# Designing a minibinder for ribosomal protein L19

The target is L19, a protein of the bacterial 50S ribosomal subunit. The site centres on an exposed strand, with hydrophobic and charged side chains around it.

Target sequence: MSLKFTHKDIEFNIGETVKVQYKIKEKDKERLQAFDGIIMAITGRGDNLTFLVVKKATDGISVERIFPVNSPWIDSIKKIRSPKHKVRRSKLYFLRKERARSL

Starting binder, 66 residues: GIVTFYIDGITTRFYYNGNKEKLFQAIIEEFPDPEELEKVLEQLKEQDPELAEEFKEFLEKYRKRS

All structures and outcomes here are computed, not measured. Each round makes replacements in the best design so far and is compared with it. Replacements always refer to the binder, and only improvements carry forward.

## Round 1

Binder F14 rests on target V63, Y15 touches target S62, E64 and R96, and E35 has no steady contact. How do F14K, Y15E and E35K affect the thermodynamic favourability of binding?

Prediction: It drops sharply. No reliable complex emerges. Plausibly, K14 suits hydrophobic V63 poorly and E15 repels target E64.

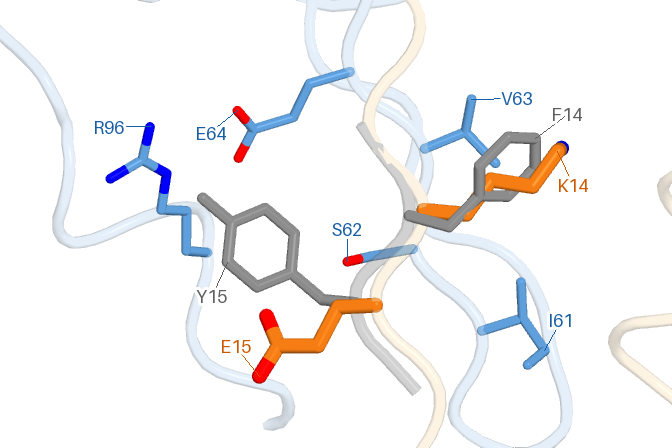
Y15E and F14K near target V63 and E64, with old side chains gray, new ones orange and target residues blue. The close-ups each come from a single predicted structure, whose polar contacts are dashed; the description keeps to bonds found in a majority of the models.

## Round 2

Binder R13 forms a salt bridge with target E64, N17 grazes target G60, and E29 hydrogen-bonds to target Q33. Do R13K, N17E and E29A strengthen or weaken the complex?

Prediction: Neither. The salt bridge and Q33 bond disappear, but K13 keeps its backbone bond to E64, which may matter more.

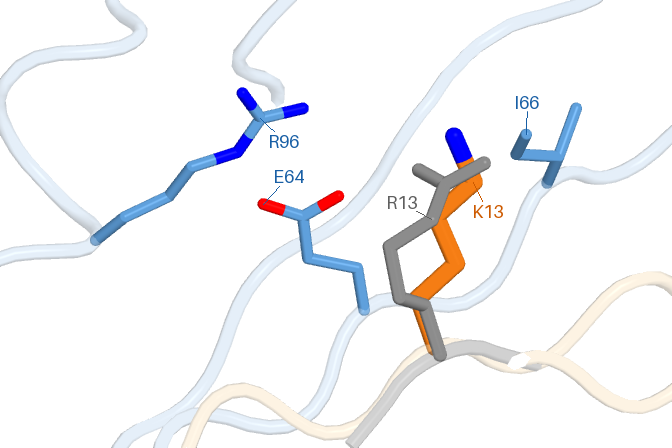
R13K beside target E64, I66 and R96.

## Round 3

Binder T11 and Y15 pair with the backbone of target I66 and S62, N17 grazes target G60, and K22 touches target T58, D59 and I61. Say we introduce T11M, Y15R, N17D and K22A. Gain, loss or no real change?

Prediction: No real change. R15 forms a salt bridge with target E64, while A22 loses T58 and D17 has no steady contact. These effects may cancel.

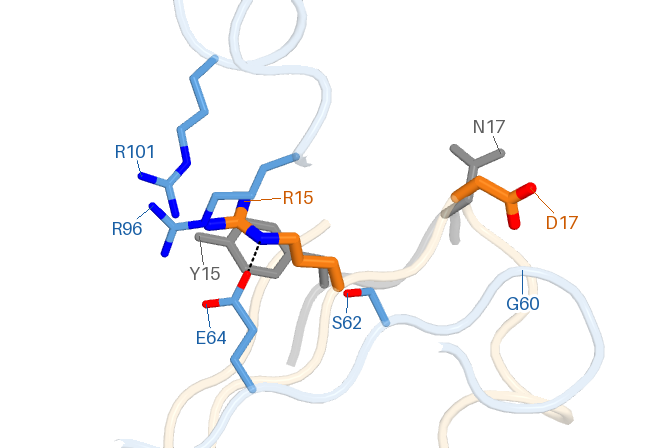
Y15R and N17D near target G60, S62, E64 and R96.

## Round 4

Binder Y15 lies against target S62, E64 and R96, N17 skims target G60, and E35 and K61 lack steady contacts. How does binding favourability respond to Y15R, N17D, E35Y and K61E?

Prediction: It goes up, and all four carry forward. R15 bridges to E64, D17 bonds backbone to backbone with G60, and Y35 brushes target E26 and K27. Longer strand pairing may help, but Y15R and N17D also appeared in round 3 without a gain, so context matters.

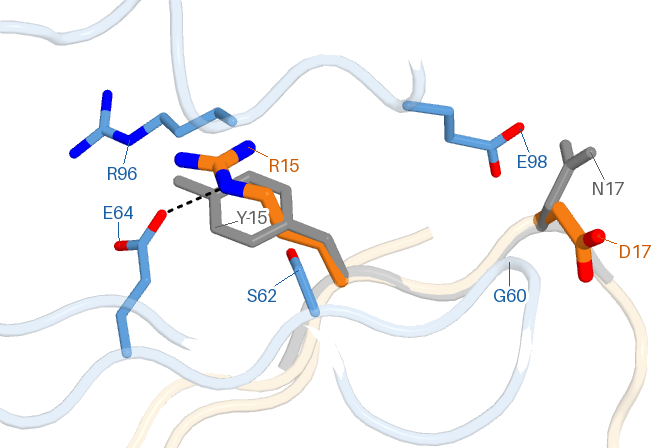
Y15R and N17D beside target G60, S62 and E64.

## Round 5

Binder F14 and Y16 cover target V63 and I61, E30 forms salt bridges with target K55 and R65, and Y35 brushes target E26 and K27. Do F14Y, Y16I, E30G and Y35D strengthen or weaken the complex?

Prediction: They weaken it greatly. Y14 still covers V63, but I16 leaves I61, D35 loses contact, and G30 has no side chain to meet K55 or R65. The combined losses probably explain the drop.

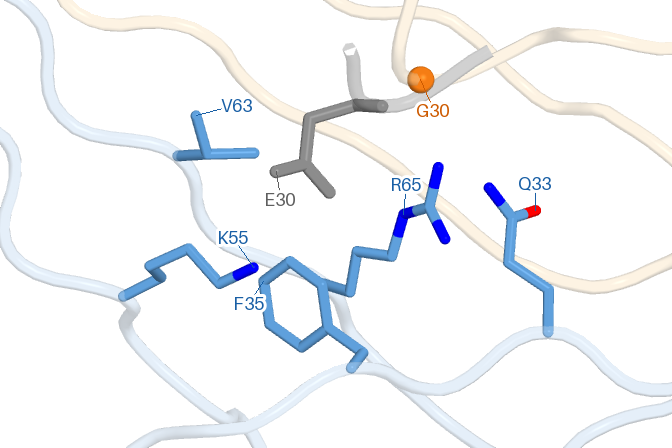
E30G facing target K55, V63 and R65.

## Round 6

Binder A26 hardly reaches target A57 and I61, D33 sits against the like-charged target E26, and E36 touches target I24. Suppose we make A26V, D33Y and E36Q. Gain, loss or no real change?

Prediction: Gain, and all three are kept. V26 settles against A57 and I61, Y33 lies on target I24 and R31, and Q36 hydrogen-bonds to target Q33. Fuller packing and less repulsion likely share the credit.

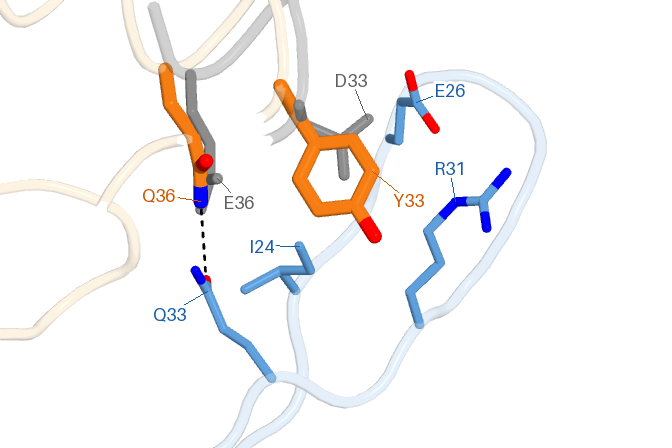
D33Y and E36Q among target I24, E26, R31 and Q33.

## Round 7

Binder L23 grazes target I61, while E30 pairs with target K55 and R65. What do L23I and E30W do to binding favourability?

Prediction: It is essentially unaffected. I23 rests on I61, and W30 spreads across target Q33, F35, K55, V63 and R65. Broad aromatic contact may compensate for the lost salt bridges.

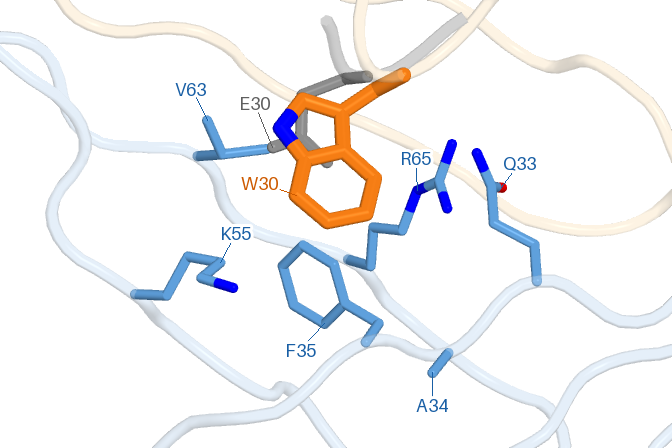
W30, from E30W, against target F35, K55, V63 and R65.

## Round 8

Binder D17 and L23 both touch target I61 only lightly. Do D17Y and L23Q strengthen or weaken the complex?

Prediction: They weaken it severely, leaving no dependable binding arrangement. Such faint contacts do not explain this. Polar Q23 may disturb the binder's own packing.

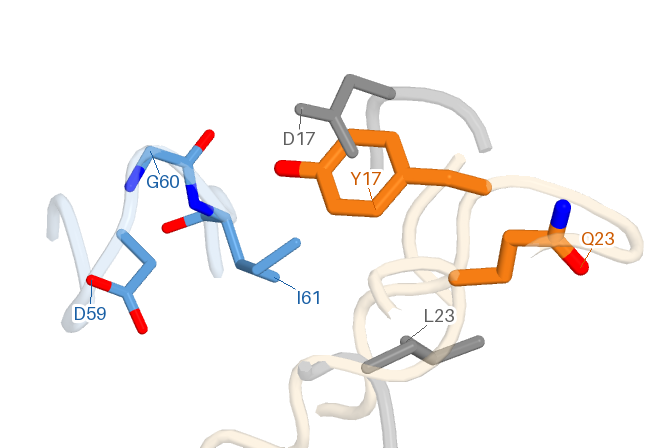
D17Y and L23Q near target D59, G60 and I61, with the variant laid onto the earlier design's pose.

## Round 9

Binder L23 skims target I61, E30 bridges target K55 and R65, P32 grazes target Q33, and Q36 bonds to it. Say we try L23N, E30L, P32E and Q36N. Gain, loss or no real change?

Prediction: A large loss. E32 gains a salt bridge with target R31, but L30 cannot form the old ones and the shorter N36 misses Q33. Those losses, perhaps with polar N23, seem to dominate.

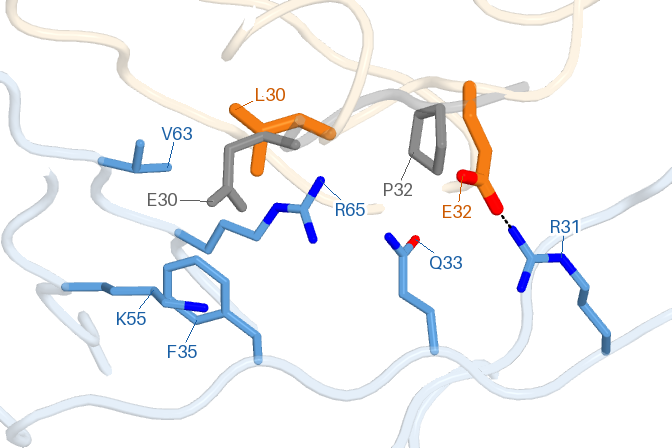
E30L and P32E near target R31, K55, V63 and R65.

## Round 10

Binder K22 contacts target D59 and I61, L23 grazes I61, P34 brushes target E26, and Y35 rests on target K25 and E26. How do K22R, L23R, P34A and Y35F affect binding favourability?

Prediction: It falls steeply. R22 forms a salt bridge with D59 and F35 additionally reaches target I24, so the new contacts offer little explanation. A charge at binder position 23 may unsettle the fold.

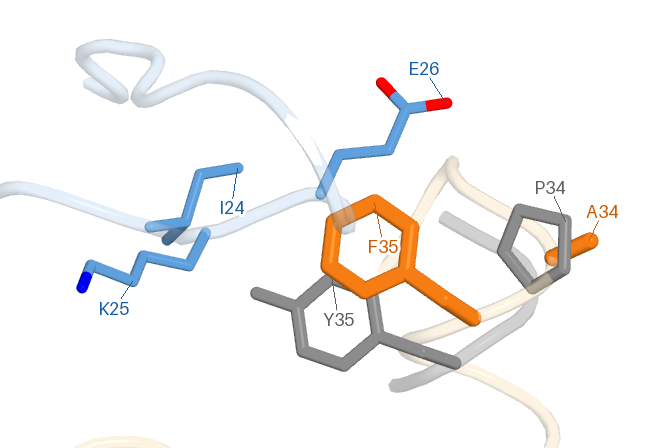
Y35F and P34A beside target I24, K25 and E26.

## Round 11

Binder Y16 covers target I61, and E30 pairs with target K55 and R65. Do Y16G and E30Y strengthen or weaken the complex?

Prediction: Neither. G16 hardly touches the target, while Y30 lies across target F35, K55 and V63. As in round 7, an aromatic ring appears to substitute for glutamate.

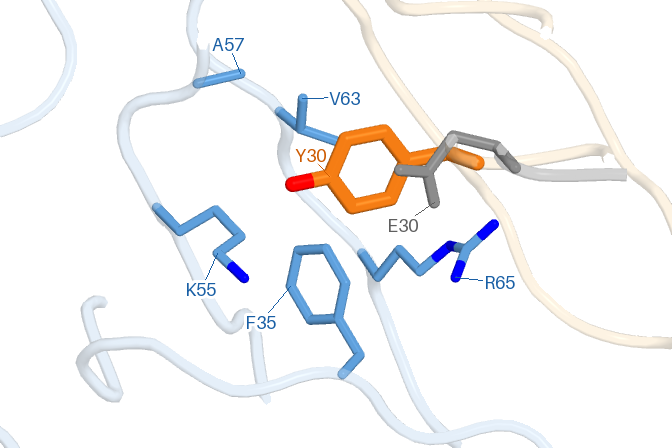
E30Y beside target F35, K55, V63 and R65.

## Round 12

Binder T11 pairs with and rests on target I66, while S66 has no steady contact. Say we engineer in T11P and S66Q. Gain, loss or no real change?

Prediction: Gain, and both carry forward. P11 keeps the same contacts and Q66 adds none, so the interface does not show why. Proline may hold the backbone in a shape suited to pairing.

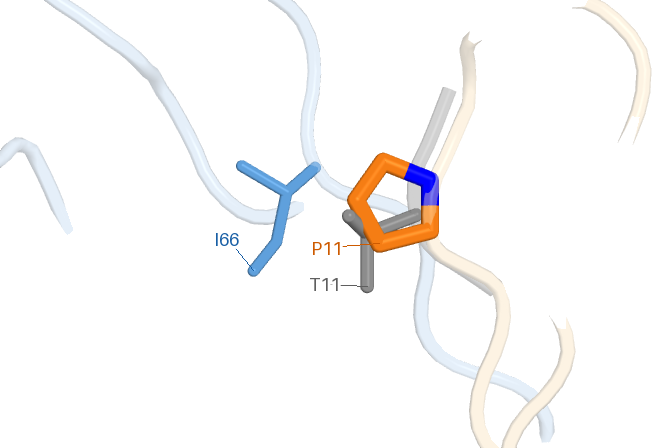
T11P against target I66.

## Round 13

Binder Y16 and K22 touch target I61, E30 bridges target K55 and R65, and F31 grazes R65. How does binding favourability respond to Y16M, K22N, E30S and F31D?

Prediction: It plunges, and no credible complex forms. Serine is probably too small to fill E30's role, and D31 may put a charge into the binder's core.

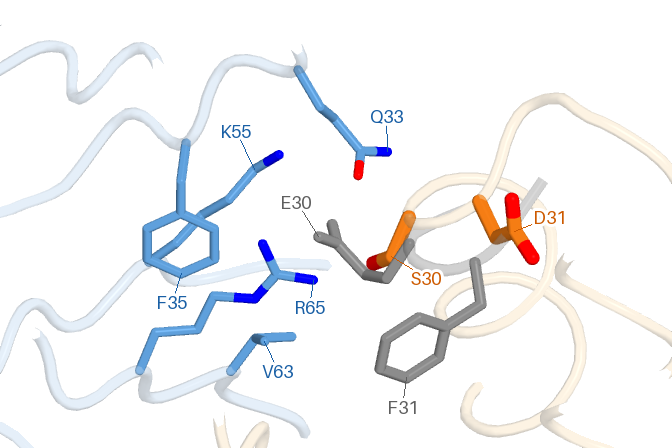
E30S and F31D near target K55, V63 and R65.

## Round 14

Binder F14 covers target V63, Y16 and V26 meet target I61, and Y33 lies on target I24, E26 and R31. Do F14Q, Y16A, V26D and Y33W strengthen or weaken the complex?

Prediction: They weaken it drastically, with no trustworthy placement on the target. Polar Q14 and charged D26 likely suit this hydrophobic patch poorly. The effect of W33 cannot be separated out.

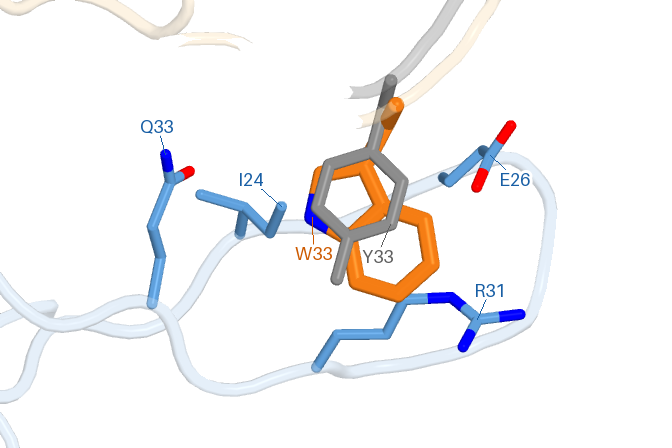
Y33W beside target I24, E26, R31 and Q33.

## Round 15

Binder K22 contacts target T58, D59 and I61, L23 skims I61, and E30 bridges target K55 and R65. Suppose we introduce K22Y, L23Y and E30I. Gain, loss or no real change?

Prediction: A large loss. Y22 and Y23 touch D59 and I61 respectively, but I30 forfeits the salt bridges and binder D17 loses its bond to target G60. The bulky rings may displace that end of the interface.

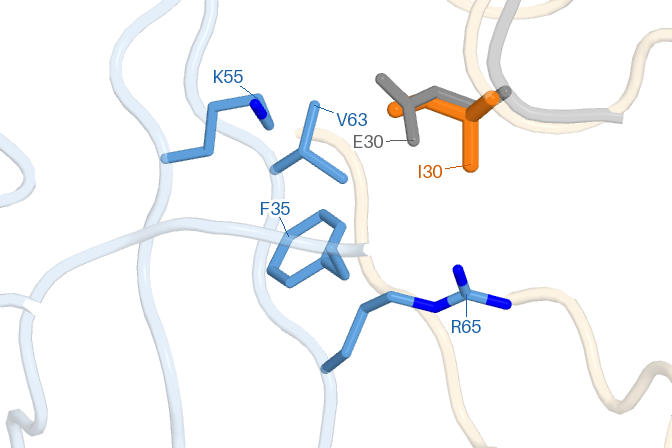
E30I facing target F35, K55, V63 and R65.

## Round 16

Neither binder E29 nor P34 contacts the target steadily. What do E29R and P34S do to binding favourability?

Prediction: It stays about the same. R29 only brushes target A57 and T58, and S34 adds no contact, suggesting both positions are peripheral.

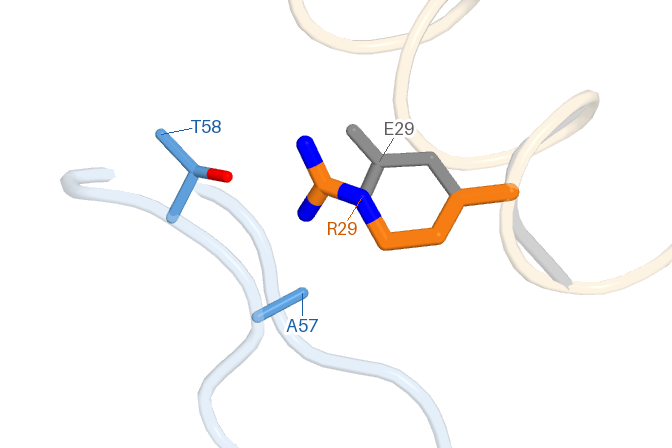
E29R near target A57 and T58.

## What the predictions favour

The best design overall comes from round 12 and is predicted to bind far better than the start. It carries T11P, Y15R, N17D, A26V, D33Y, E35Y, E36Q, K61E and S66Q.

Final sequence: GIVTFYIDGIPTRFRYDGNKEKLFQVIIEEFPYPYQLEKVLEQLKEQDPELAEEFKEFLEEYRKRQ

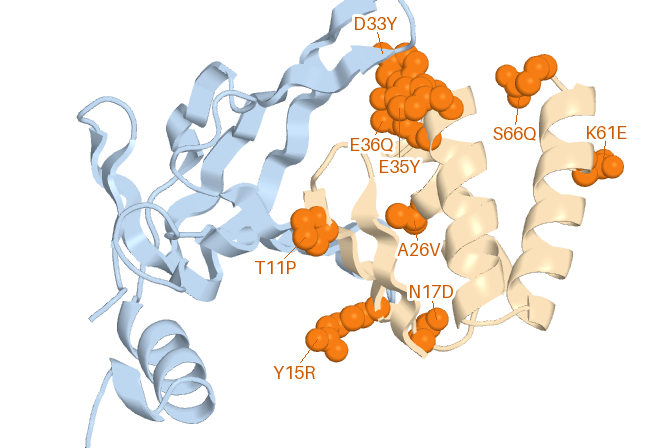
The final complex, with the target pale blue, the binder pale orange and side chains that differ from the start as orange spheres.

No replacement is tested alone, so these preferences are inferences. The predictions favour a binder strand whose positions 11, 13, 15 and 17 pair with the backbone of target I66, E64, S62 and G60. Proline fits at 11, and arginines at 13 and 15 complement E64.

Alongside that strand, they favour hydrophobic cover: binder I10 on target Y22 and F67, F14 on target V63, and V26 on target A57 and I61. Binder position 30 suits glutamate, which pairs with target K55 and R65, or a large aromatic ring. Nearby, binder Y33 covers target I24 and R31, and Q36 bonds to target Q33.

Avoid strongly polar or charged residues at binder positions 14, 26 and 31, departures from leucine or isoleucine at 23, and small or aliphatic residues at 30. These choices appear only in designs predicted to bind much worse.